Designing a nanobody against a Floricoccus tropicus glutaredoxin domain

An arginine on a loop of the target, a glutaredoxin domain-containing protein from Floricoccus tropicus, meets the starting nanobody through salt bridges, side-chain packing and backbone hydrogen bonds. Near it lie a hydrophobic helical patch and a polar loop that carries a cysteine.

Target sequence: MQQVTIYTKSNCQPCKILKKHLTSKGIEFQELSIFDYIDELKEAGFRSAPVIKIDDEMFTGLDMNKLKTLLH

Starting nanobody: EVQLVESGGGLVQPGGSLRLSCAASGFTISNYVMAWFRQAPGKEREGVSGIEVGDGDTYYADSVKGRFTISSDNAKNTVYLQMNSLRPEDTAVYYCARLEGWLDIKNPDSEDNYWGKGTLVTVSS

Predicted structure:
Amino acid sequence: MQQVTIYTKSNCQPCKILKKHLTSKGIEFQELSIFDYIDELKEAGFRSAPVIKIDDEMFTGLDMNKLKTLLH
Amino acid sequence: EVQLVESGGGLVQPGGSLRLSCAASGFTISNYVMAWFRQAPGKEREGVSGIEVGDGDTYYADSVKGRFTISSDNAKNTVYLQMNSLRPEDTAVYYCARLEGWLDIKNPDSEDNYWGKGTLVTVSS
């Protein structure tokens, strides 16, 4: 079972698209605010929302092709 | 050259309104997160509001939600902050910024962020 966490912000259209995609595929996820994890996200090379973490790896939440290959 | 020029500051009584403008040059605002920060004497600069101009995504600090509205006019390459129901604690120098990304609104540490010189807002009886 993959552990999926997303890092989002309010009023974020790409975040809504990511959540809709995950929900449509029946994938459970934890949703966290990017603003509560600033240091961790910046150290991983991210500056904006959304970010998705699948197990121990973080990715931009906007790369739908990569998400398709990583989510089972 | 990137330049950000703020205007619209001034003295206003509590409960009043002001509209700040940030005229941008040297780049097109539609590709960036544009933001307003403020700094009161003796305090750290804090992010007040932001807009990702291309898709309209916004951010508001809890202290200003419902009172302040950020907007843009792409034809004028300008960002606005409508400030209503002003309080004495809103007194600060307000800075316009172009941010590298949304995380910089809470902790603006990137050298790729750009700043205006600021406009003073004083809310006092």

All structures and binding effects described here are computed, not measured. Residues are numbered sequentially along each chain, without an antibody numbering scheme.

The arginine is target R47. The nanobody's CDR3 loop covers it along with the target's helical residues I34, F35, I38, L41 and K42, while CDR2 lies mainly against the target stretch from K9 to P14. Each variant is made from the best design so far, called the parent sequence, and is compared with it.

1. D57R replaces a CDR2 aspartate that rests against target N11 and C12 and hydrogen-bonds to the backbone of Q13. The variant is predicted to bind much more weakly, and the parent sequence is kept. No reliable bound structure emerges. Arginine is probably too long for this spot, and it cannot accept a backbone hydrogen bond as aspartate can.

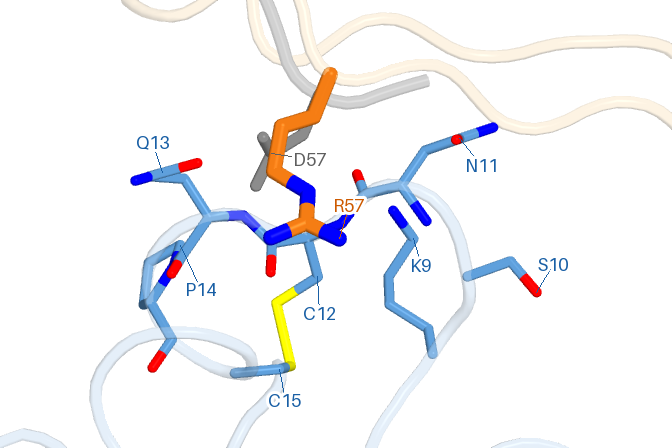
D57R laid onto the parent's pose, with the old side chain in gray, the new one in orange and target residues K9 to C15 in blue. Each close-up shows one of several predicted models, with close polar atoms joined by dashes; the text counts only contacts that most of the models share.

2. D55L changes a CDR2 aspartate that only grazes target P14. This substitution is predicted to be strongly beneficial and enters the parent sequence. The leucine packs against P14, whose nonpolar ring likely suits a hydrocarbon neighbour better than a carboxylate that prefers to stay in water.

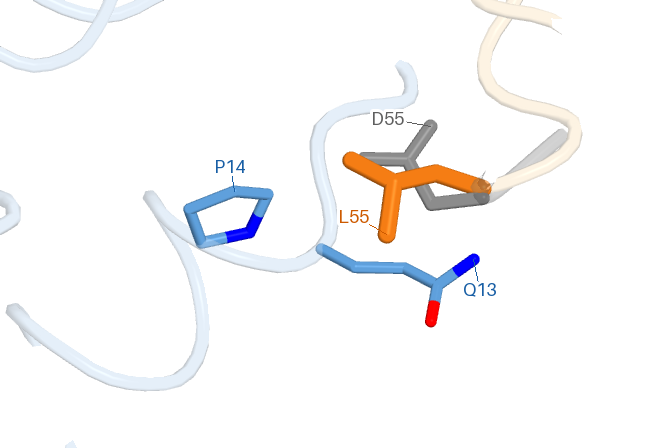
D55L beside target Q13 and P14.

3. In CDR3, K106I replaces a lysine that lies against target F35 and I38. Much weaker binding is predicted, so the parent sequence stands. The variant cannot be placed on the target with confidence. Isoleucine looks like a natural match for these hydrophobic neighbours, and the contacts do not explain the loss.

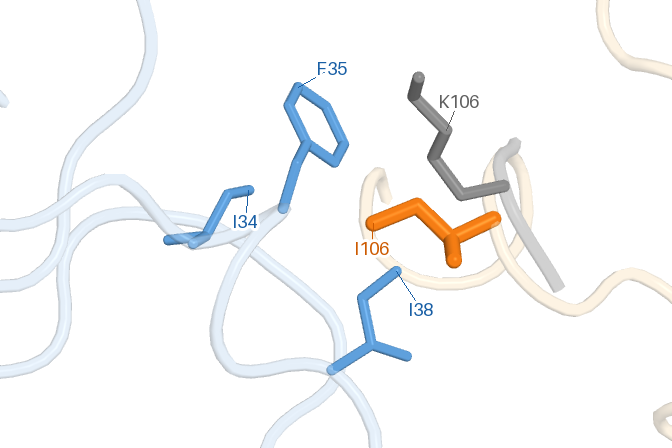
K106I superimposed on the parent's pose, near target I34, F35 and I38.

4. K106I/N107S changes the same lysine on target F35 and I38, together with the adjacent asparagine, whose backbone hydrogen-bonds to target K42. The pair is predicted to be beneficial, and both substitutions are carried forward. I106 packs against F35 and I38, while S107 keeps the backbone bond and adds a side-chain hydrogen bond to K42. That bond may steady the loop enough to accommodate isoleucine. Adding N107S reverses the outcome of K106I, although its effect without K106I is unknown.

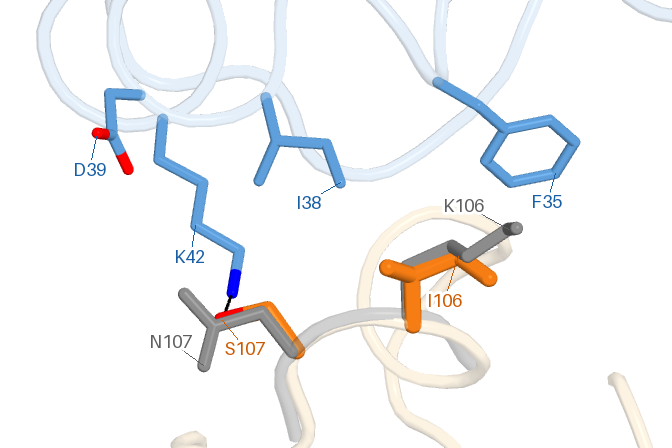
K106I/N107S with target F35, I38, D39 and K42.

5. S110G removes the side chain of a CDR3 serine that makes only glancing contact with target R47. The change is predicted to be neutral and is not adopted. Glycine remains just as marginal to R47, and binder D109 gains packing against target K42 with no evident net benefit. The serine side chain seems to contribute little.

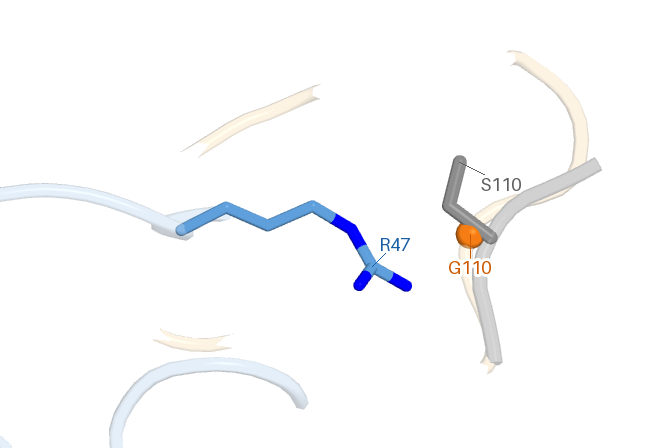
S110G near target R47.

6. E100F puts phenylalanine in place of a CDR3 glutamate that lies along target R47 and forms a salt bridge with it. It is predicted to be strongly deleterious, leaving the parent sequence unchanged. The modelled complex is too uncertain for its contacts to be read. An aromatic ring can stack on arginine, but here that apparently cannot replace the charge pairing.

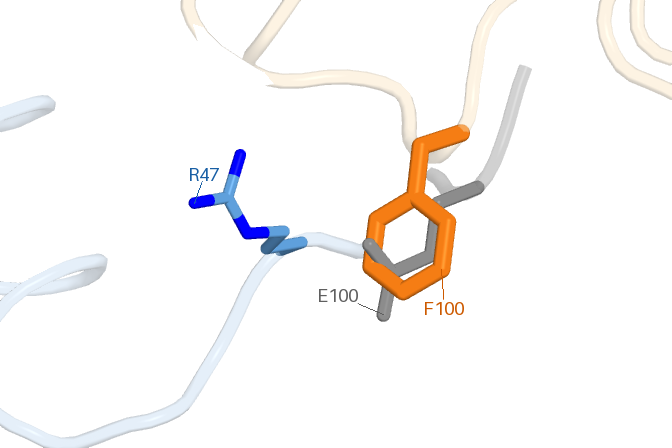
E100F and target R47.

7. G56S/D57Q alters neighbouring CDR2 residues. In the parent sequence, G56 brushes target N11, while D57 packs against target N11, C12 and Q13 and hydrogen-bonds to the Q13 backbone. The variant is predicted to bind more tightly and becomes the parent sequence. S56 now packs against Q13 and pairs with it backbone to backbone, and Q57 touches C12 and bonds to the backbone of target A49. Binder T58 trades its side-chain bond to N11 for one between backbones, and binder L55 loses its packing on target P14. The reorganized hydrogen bonds probably outweigh that loss, but neither substitution can be credited alone.

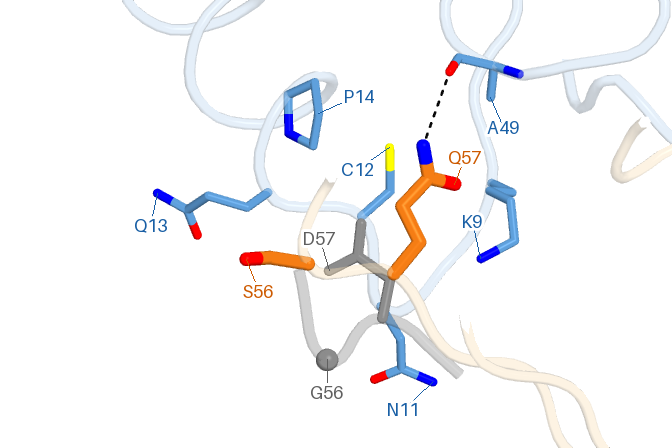
G56S/D57Q among target K9, N11, C12, Q13, P14 and A49.

8. G101W/L103F enlarges two CDR3 residues. G101 lightly touches target R47 and S48. L103 nestles among target I34, F35, I38, L41, K42 and R47, and shares a backbone hydrogen bond with R47. Predicted binding is far weaker, and the pair is discarded. No dependable pose is found. Either ring could crowd a closely fitted loop, and this variant does not separate their effects.

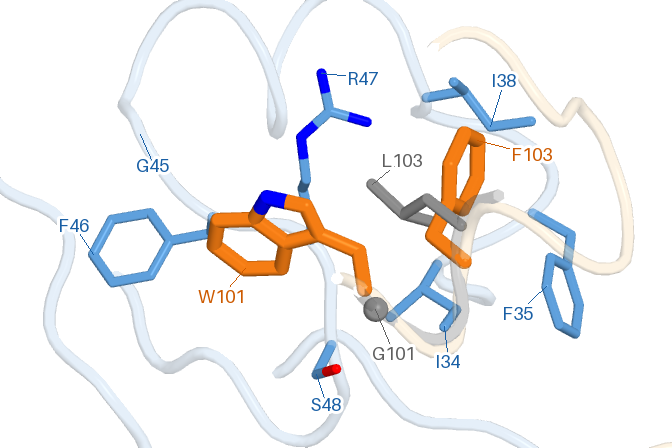
G101W/L103F overlaid on the parent's pose, with target I34, F35, I38 and G45 to S48.

9. S56W/W102K edits both loops. S56 packs against target Q13 and bonds to its backbone, while W102 lies against target K9 and S48 and uses its backbone to hydrogen-bond to R47 and S48. The combination is predicted to be highly deleterious, and the parent sequence is retained. Its binding mode is unresolved. A lysine could be repelled by K9, and tryptophan may not fit beside Q13, so either change could be responsible.

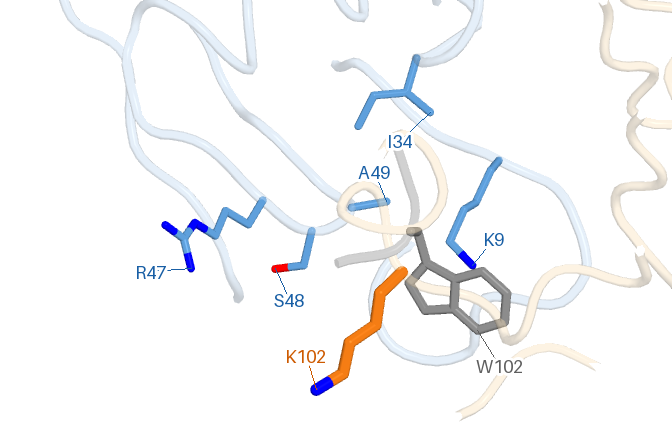
The W102K substitution with target K9, I34, R47, S48 and A49.

10. W102M changes only the tryptophan that packs against target K9 and S48. This variant is predicted to bind much more weakly and is set aside. Methionine preserves the backbone bonds to target R47 and S48 but loses the packing. Binder D104 gains a salt bridge to target K42, yet L103 leaves target L41, I105 leaves target F35, and S107 loses its side-chain bond to K42. The broad, rigid indole therefore seems to support the fit of the surrounding loop as well as its own contacts.

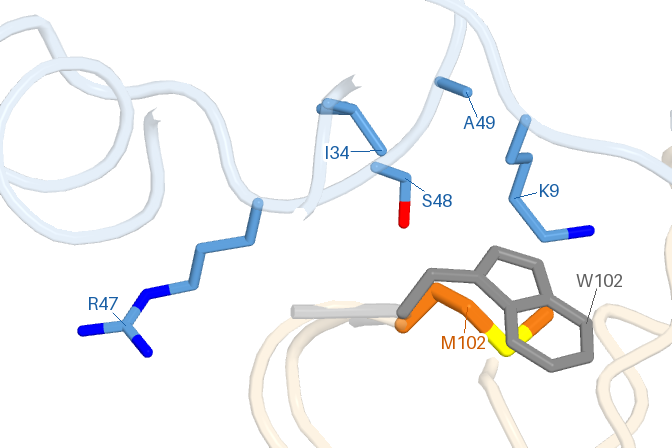
W102M beside target K9, I34 and R47 to A49.

11. T58L/W102Q replaces the CDR2 threonine whose backbone bonds to target K9 and N11, along with the tryptophan on target K9 and S48. A large loss of binding is predicted, and neither substitution is kept. The complex cannot be modelled with confidence. Given the methionine result, losing the indole may be enough to explain this, so the effect of T58L remains open.

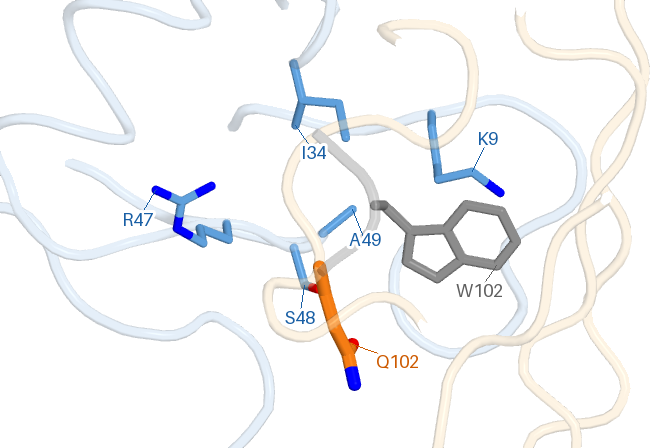
W102Q placed on the parent's pose, with target K9, I34, R47, S48 and A49.

12. E100Q swaps the glutamate that packs and pairs with target R47 for an uncharged amide of nearly the same shape. The substitution is predicted to be strongly deleterious, so glutamate stays. Q100 has no salt bridge and only skims target R47 and S48. Elsewhere, binder Q57 loses its bond to target A49, and S107 its side-chain bond to target K42. New contacts from binder T58, W102 and D104 to target N11, F35 and K42, respectively, do not compensate. Together with E100F, this points to a need for negative charge.

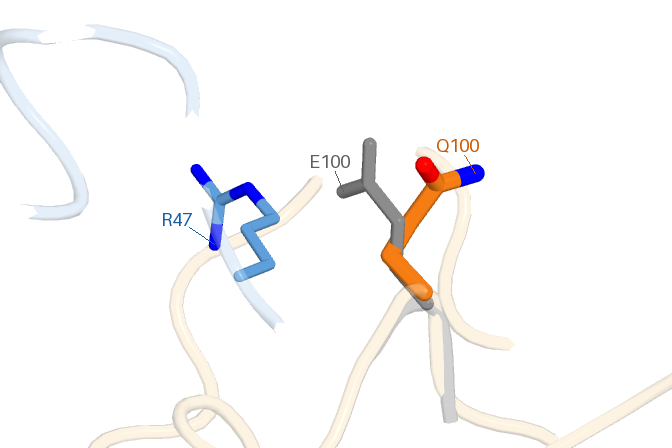
E100Q next to target R47.

13. D104S removes another CDR3 carboxylate, which forms a salt bridge with target R47 in the parent sequence. The variant is predicted to bind far more weakly and is dropped. It yields no trustworthy pose. Serine is shorter and uncharged, so the likely cost is lost attraction to this basic part of the target.

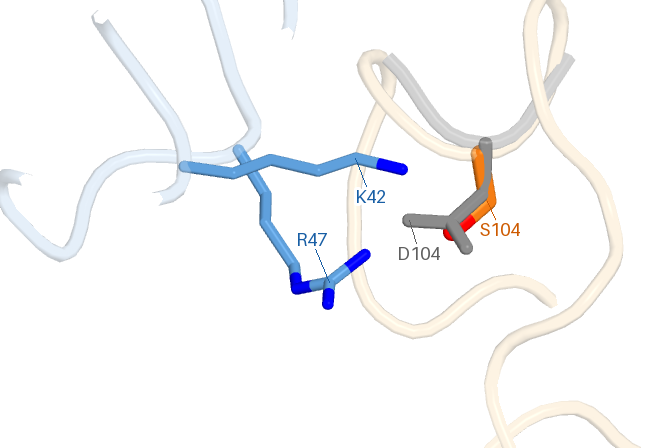
D104S laid onto the parent's pose, with target K42 and R47.

14. G101L adds a side chain to the glycine that sits at the edge of contact with target R47 and S48. The effect is predicted to be highly deleterious, and glycine is retained. The bound arrangement is uncertain. The loop may lack room here, or may need backbone angles that glycine adopts most easily. Either explanation would also fit the earlier variant containing G101W.

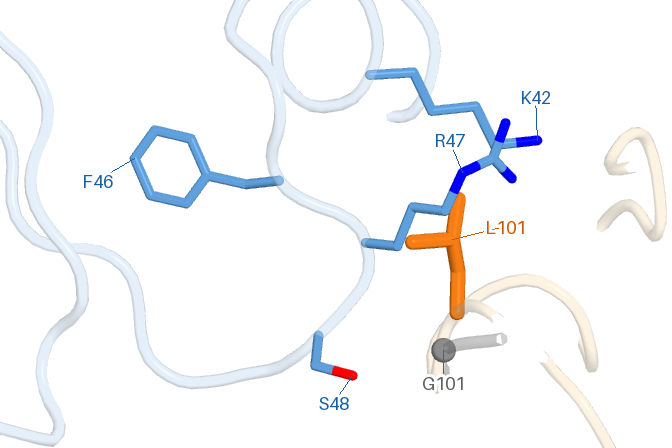
G101L superimposed on the parent's pose, near target K42, F46, R47 and S48.

15. T58Y/L103Y places tyrosine at the threonine bonded through its backbone to target K9 and N11, and at the leucine seated between the target's helical patch and R47. Binding is predicted to be much weaker, so the parent sequence is unchanged. No convincing complex results. Both variants with an aromatic residue at binder position 103 fare poorly, which suggests limited space, but each carries a second substitution that could be at fault.

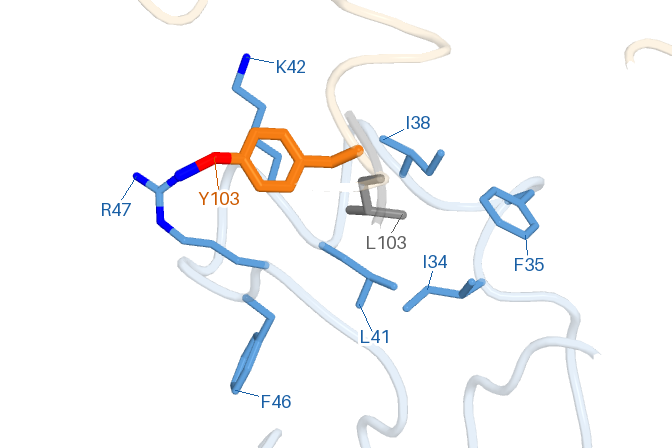
The L103Y substitution among target I34, F35, I38, L41, K42, F46 and R47.

16. W102Y exchanges the tryptophan against target K9 and S48 for a smaller aromatic residue. It is predicted to be strongly deleterious and is not taken up. Its position on the target is poorly defined. Aromatic character alone appears insufficient, and the size and shape of the indole offer the simplest explanation for all the variants at this position.

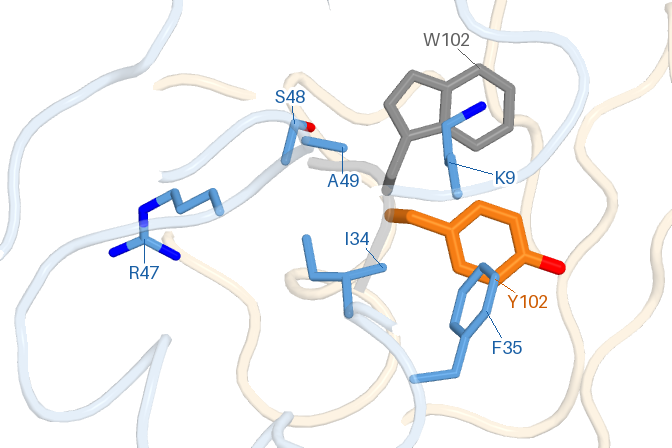
W102Y with target K9, I34, F35, R47, S48 and A49.

The best design overall is variant 7, which carries D55L/G56S/D57Q/K106I/N107S. It is predicted to bind much more tightly than the starting nanobody, and its interface is modelled with confidence.

Final nanobody: EVQLVESGGGLVQPGGSLRLSCAASGFTISNYVMAWFRQAPGKEREGVSGIEVGLSQTYYADSVKGRFTISSDNAKNTVYLQMNSLRPEDTAVYYCARLEGWLDIISPDSEDNYWGKGTLVTVSS

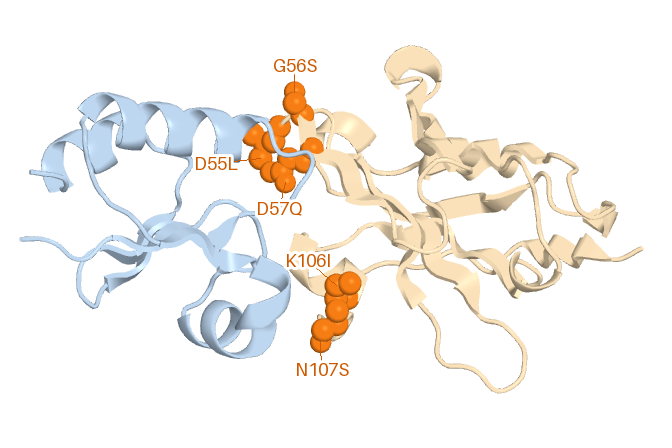
The whole final complex, with the target in pale blue, the nanobody in pale orange and the side chains that differ from the start as orange spheres.

Against this target, the predictions favor an acidic CDR3 around target R47. Binder E100 and D104 both appear to need their negative charge, and D109, never varied, pairs with target R47 and K42. Glycine is preferred at binder position 101 and tryptophan at 102, in the segment whose backbone bonds to that of R47.

The target's helical patch is best met by aliphatic side chains, with binder L103 at its centre, I105 on target F35 and I106 on target F35 and I38. Isoleucine at 106 is favored only alongside serine at 107, which hydrogen-bonds to target K42. In CDR2, the predictions favor the uncharged polar pair S56 and Q57, which join T58 in bonding to the target backbone, while Y59 rests on target F35. Leucine is favored over aspartate at binder position 55, although its packing on target P14 does not persist in the final model.

The changes predicted to weaken binding, and so best avoided, are neutralizing binder E100 or D104, replacing W102, adding bulk at G101 and placing arginine at position 57. Aromatic residues at binder position 103 also look unfavorable, though that evidence comes only from paired substitutions.